A minibinder for an NADPH-dependent FMN reductase-like protein

The target was an NADPH-dependent FMN reductase-like domain-containing protein from Actinomycetes.

Target sequence: MTVVLLISGSTRAASTNSAALRTVQAVAPAGVDARWFGGLADLPAFDPDDDGTARPSVLALREQLSQADAVLFCTPEYAGTLPGSLKNLLDWTVGNADLYEKPTAWINVAALGRGEGAAATLALVLGYVGADVDSDGCARLPVGRDDVGPDGLVGTAEFRSGAIEALNKLVARAAH

Starting binder: RRRRRLRRRVRRIERRLERIARELARRGKSREEIAKVIFRILAFLVAGDPDLEDQFPDIFRDVMRVL

Predicted starting complex, target first:
């Protein structure tokens, strides 16, 4: 059983990024436990003088990262870069080395030609913390508003096939 | 009073980083690999605080000495 932690960079309920990761969770093959990280909005603002040990939301993040064999991100681009909430999550991972050598990848669901600033910033931060970024497991799989069905999942065959492929590559990397 | 508070802040950072350094050593990481990780975390934790920044070389040396 390979555990993959799914982290959406969006706090809004109807985000295409969240729909994409919920779909990854729904299509995950046998032998893969795709776990949703639900605490993004609950993380306090990072404070370098706070080691996080008295913060239940930080402890929960650290526990979920510790249990994960790999992490898969899907994030919108806000103001040319990562959402502040996602950067805040990443800041909390630095002082505990939570992502050091952790297999990581992301799916970019933005329209073609968009989302590059968020992807670049994510790559920069993951490089700083020594994460094991799987470039082959990173995918560009555009998702439009109409691609998300009433069940909150992305219904297109193109997305679902690409998501399975990205997930399988990340899982294969984590097995090493 | 201020000096005592700084020593406690420094020691808190050292204990955190020593734990990480020992764990990386248990995972078989080289001293050089561990030093790069510790350097980056320490730089991140002290950024924007001149008293802590001044302590950087001593903290780094003391943490690496546990290896």
């Amino acid at each position: 059983m390979t555990v993959v932690l799914l982290i959406s960079g969006s706090t809004r309920a109807a985000s295409t990024n969240s729909a994409a990761l919920r779909t990854v969770q729904a299509v995950a093959p046998a032998g893969v436990d795709a776990r949703w990280f639900g605490g993004l909005a609950d993380l306090p603002a990072f404070d370098p003088d706070d080691d996080g040990t008295a913060r239940p939301s930080v402890l929960a993040l650290r526990e979920q990262l510790s249990q994960a064999d790999a992490v898969l991100f899907c994030t919108p681009e806000y103001a040319g870069t990562l959402p502040g909430s996602l950067k805040n999550l990443l800041d909390w991972t630095v002082g505990n080395a939570d992502l050091y050598e952790k297999p990581t990848a992301w799916i970019n669901v933005a329209a073609l030609g968009r989302g590059e600033g968020a992807a670049a910033t994510l790559a920069l931060v993951l490089g700083y913390v020594g994460a094991d970024v799987d470039s082959d497991g990173c995918a560009r799989l555009p998702v439009g508003r109409d691609d998300v069905g009433p069940d909150g999942l992305v219904g297109t065959a193109e997305f679902r096939s690409g998501a399975i492929e990205a997930l399988n590559k990340l899982v294969a990397r984590a097995a090493h | 009073r201020r000096r005592r508070r700084l020593r406690r802040r420094v020691r808190r950072i050292e204990r955190r980083l020593e734990r990480i350094a020992r764990e990386l050593a248990r995972r078989g990481k080289s001293r050089e690999e561990i030093a790069k990780v510790i350097f980056r975390i320490l730089a991140f934790l002290v950024a924007g605080d001149p008293d802590l920044e001044d302590q950087f070389p001593d903290i780094f040396r003391d943490v690496m000495r546990v290896l």

All structures and effects on binding came from computed models of the complex, not from measurement.

1. With the starting binder as our reference, the first design made the swaps R16K, R27K and R40N. On the target, R16 had touched D51 and G95, R27 had paired with E101, and R40 had hydrogen-bonded to the G127 and Y128 backbone. The swaps were predicted to weaken binding. K16 found a hydrogen bond to target N96, but the arginines' links to D51, E101 and G127 vanished, perhaps for lack of reach.

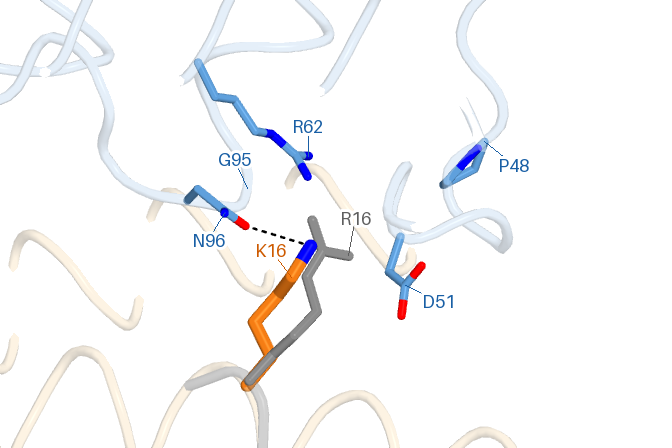
R16K near target D51, R62, G95 and N96, with the old side chain gray, the new one orange and target residues blue. Dashes in these pictures mark polar contacts in a single prediction; the description keeps to bonds found in a majority of the models.

2. Next came V37I and L45F, where V37 had rested on target Y100 and L45 had grazed P48. We got what was expected to be a much weaker binder. I37 stayed on Y100 and F45 pressed against target P48 and G95, while binder R16, R27 and I41 lost contacts. The ring may have crowded its neighbors, though neither swap was tested alone.

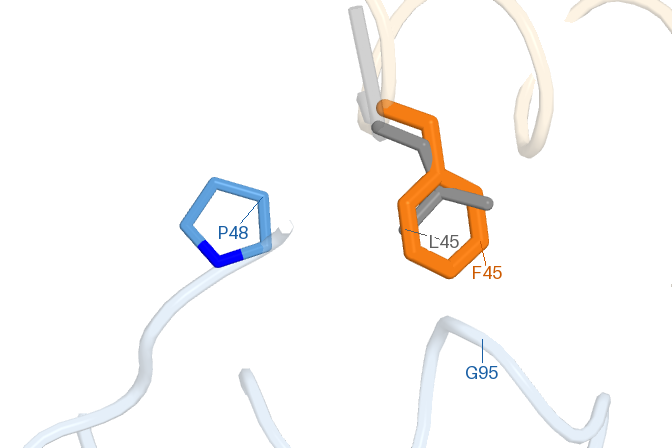
L45F beside target P48 and G95.

3. L24A, R40Q and F44L changed residues that had lain, respectively, against target Y100, Y128, and a patch formed by F46, D91 and V94. Together they were predicted to destabilize the complex severely. The binder could no longer be placed reliably, so lost packing was only a plausible explanation.

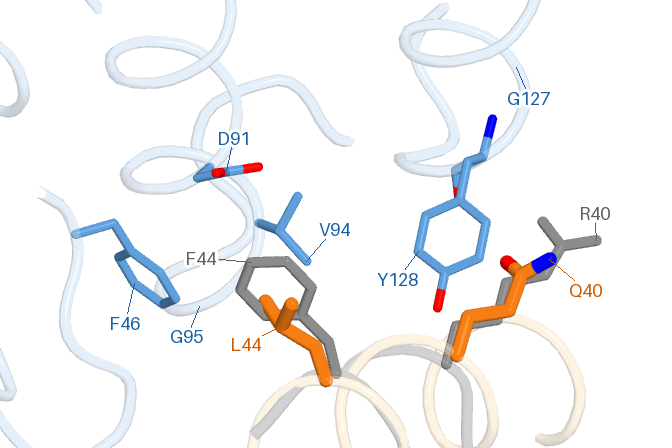
F44L and R40Q with target F46, D91, V94 and Y128.

4. L24A and F44L appeared again, now with I41K, at an isoleucine that had covered target G95. Binding was predicted to weaken sharply, and no trustworthy arrangement emerged. Shrinking hydrophobic side chains while adding a charge among them probably spoiled the fit.

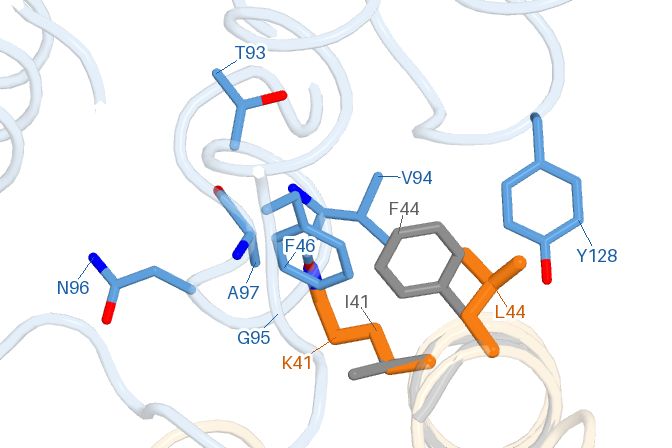
F44L and I41K, laid onto the earlier design's pose, near target F46, V94 and G95.

5. I20F, K29N and F44V altered the binder's contact with target N96, a salt bridge to E101, and the ring on the F46 patch. A far weaker binder was expected, again with an uncertain position. Every design that lost the aromatic ring at 44 behaved this way, which suggested that it mattered, although other swaps always came along.

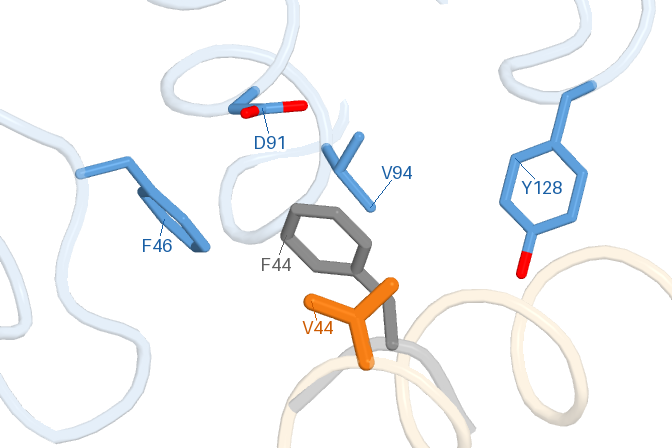
F44V facing target F46, D91, V94 and Y128.

6. Here R40I joined L45F, replacing the arginine that had held target G127 and Y128 and the leucine near P48. The pair was predicted to weaken binding. F45 met target G95, and I40 still leaned on Y128 but made no hydrogen bonds, a likely part of the cost.

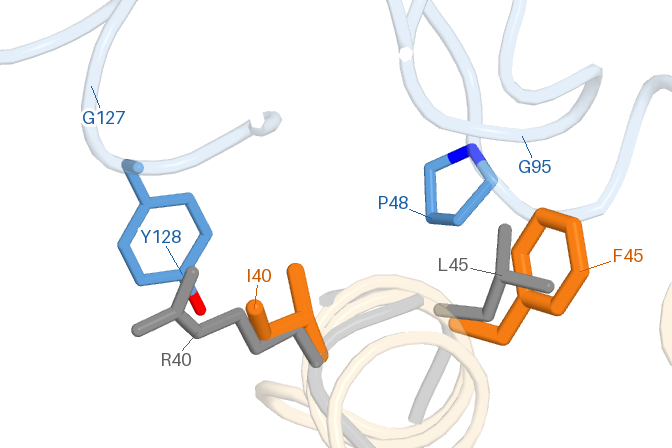
R40I and L45F with target P48, G95, G127 and Y128.

7. We then had L24F, A43D and F44Y, at residues that had touched target Y100, the edge of Y128 and the F46 patch. This design was expected to be a weaker binder. F24 added target A97 and Y44 hydrogen-bonded to D91, but binder R27 let go of E101 and R40 of G127. Those losses may have outweighed the gains.

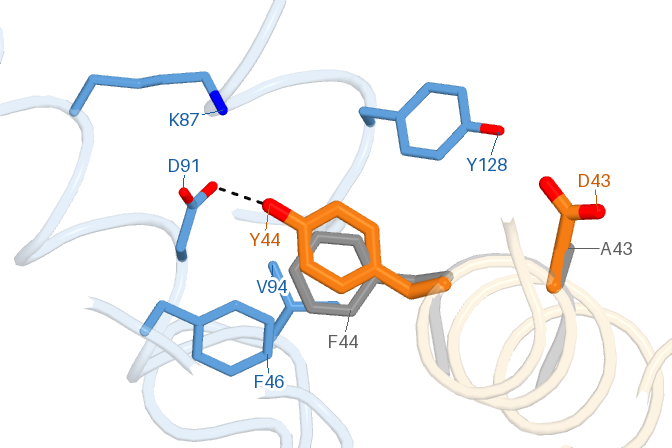
F44Y and A43D near target F46, D91, V94 and Y128.

8. R40N and I41M changed neighbors that had contacted target G127 and Y128, and G95, respectively. They were predicted to destabilize the complex. M41 kept G95 and N40 kept Y128, but asparagine seemed too short to reach G127 as well.

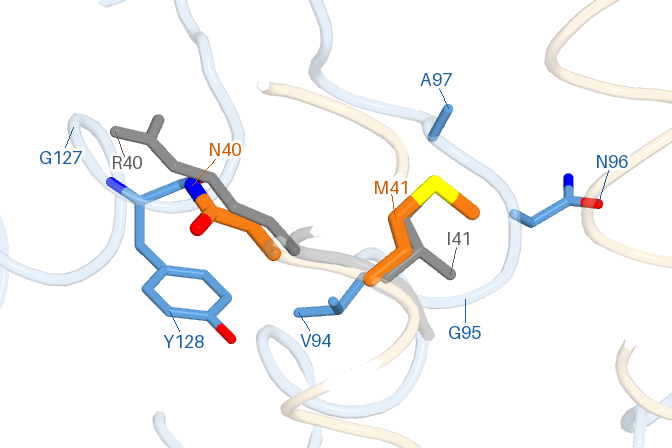
R40N and I41M beside target G95, G127 and Y128.

9. R27E, V37L and F44Y replaced the partners of target E101, Y100 and the F46 patch. Predicted binding weakened. L37 held Y100 and Y44 again bonded to target D91, but the salt bridge from 27 was gone and binder E33 sat near E101. That acidic spot probably preferred a positive partner.

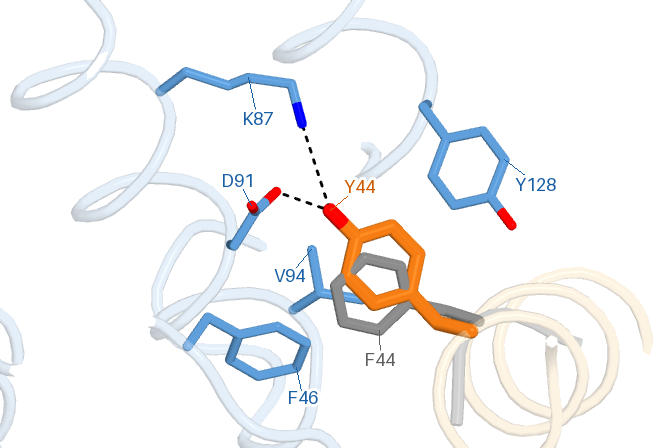
F44Y among target F46, D91, V94 and Y128.

10. I41M was paired with L52A; the isoleucine had lain on target G95, and the leucine had only brushed target D49. The result was expected to be a weaker binder. M41 touched both G95 and N96, while A52 made no lasting contact. These contacts offered no clear explanation.

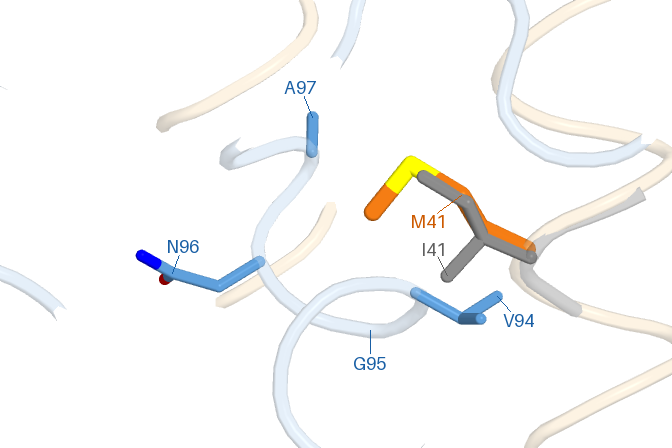
I41M near target V94, G95, N96 and A97.

11. R16Q came with E23R. R16 had touched target D51 and G95 but sat near the target's positive R62, and E23 had no regular partner. The swaps were predicted to strengthen binding, and this design became the reference. Q16 kept D51 and the hydrogen bond to the G95 backbone, R23 bonded to the backbone of target N96, and binder R12 gained contacts with target D49. Relief of repulsion, the new bonds, or both could have helped.

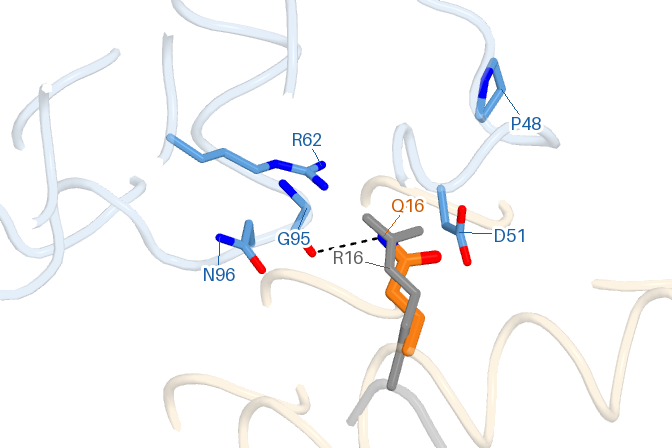
R16Q with target D51, R62, G95 and N96.

12. On that background came R9K, R12M and I20V. Both arginines had formed salt bridges with target D49, and I20 had rested on N96. This combination was predicted to stabilize the complex, and it was carried forward as the reference. K9 kept its bridge and also packed against D49, M12 lay along target D49, D50 and D51, and V20 touched N96 and A97. Broader packing on these loops may have repaid the lost salt bridge.

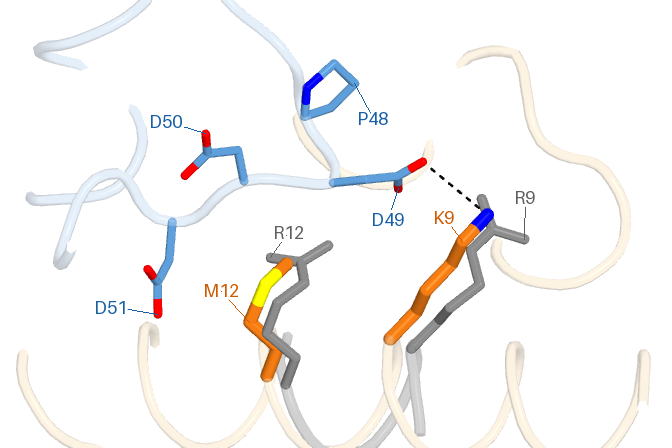
R12M and R9K along target P48, D49, D50 and D51.

13. R40K and D58R changed the arginine on target G127 and Y128 and an aspartate with no persistent target contact. Binding was predicted to stay about the same, so the reference stood. R58 found no partner, and K40 kept Y128 while losing G127, which hinted that the G127 bond was dispensable given a long, positive side chain.

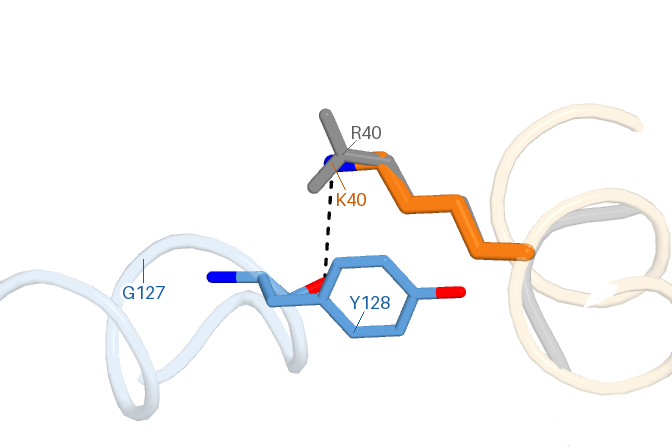
R40K beside target G127 and Y128.

14. R19K, I41M and L45M followed. On the target, R19 had skimmed D51 and T53, I41 had packed against V94 and G95, and L45 had grazed F46 and P48. The design was expected to be a much weaker binder. M41 kept its partners, K19 and M45 made only glancing contact, and binder Q16 lost its packing on G95. Such small shifts did not explain so large a drop.

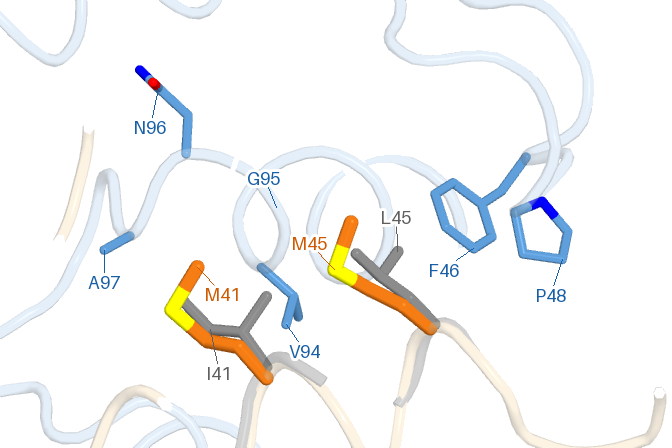
I41M and L45M near target F46, P48, V94 and G95.

15. E14R, at a position without a steady target partner, accompanied R40K at the G127 and Y128 contact. Predicted binding was essentially unchanged, and the reference remained. R14 did not engage the target and K40 again held only Y128, supporting lysine as a workable substitute.

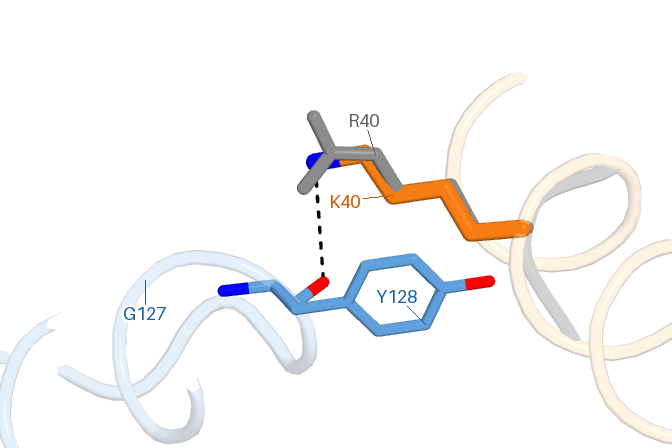
R40K with target G127 and Y128.

16. M12N and Q16K replaced the methionine along target D49 to D51 and the glutamine on D51 and G95. They were predicted to destabilize the complex. N12 lost hold of the loop, while K16 kept its packing but put a positive charge back near target R62. Either change could have been responsible.

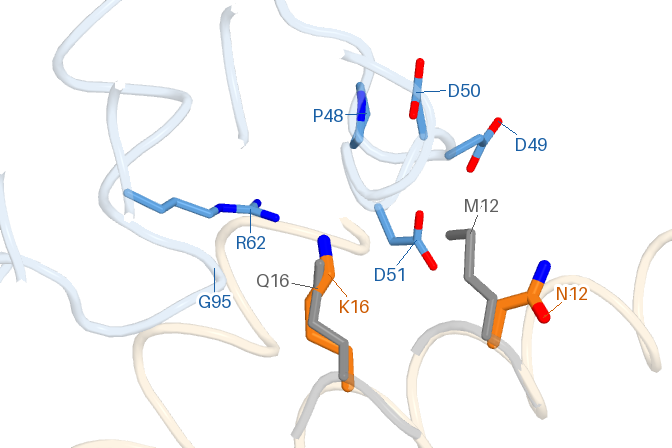
Q16K and M12N near target D49, D50, D51, R62 and G95.

The best overall was design 12, carrying R9K, R12M, R16Q, I20V and E23R, and it was expected to be a far stronger binder than the start.

Final binder: RRRRRLRRKVRMIERQLERVARRLARRGKSREEIAKVIFRILAFLVAGDPDLEDQFPDIFRDVMRVL

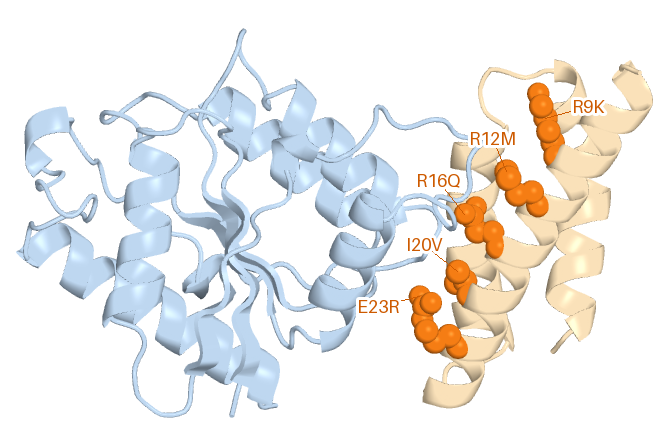
The whole final complex, with the target pale blue, the binder pale orange and side chains that differ from the start as orange spheres.

So what did this target want? On the binder's second helix, the predictions favored phenylalanine at 44 against target F46, D91 and V94, isoleucine at 41 over V94 and G95, and arginine or lysine at 40 on Y128. Binder L24 and V37 covered target Y100, while R27 and K29 supplied positive charges for E101. Along the first helix, they favored a positive residue at 9 and methionine at 12 for the target's acidic D49 to D51 loop, neutral glutamine at 16, and compact valine at 20 with hydrogen-bonding arginine at 23 near target N96.

The predictions disfavored designs with a smaller, nonaromatic residue or tyrosine at 44, methionine or lysine at 41, phenylalanine or methionine at 45, a shorter neutral residue at 40, an acid at 27, or a positive charge at 16 beside target R62. Because swaps always came in groups, each of these preferences remained an inference.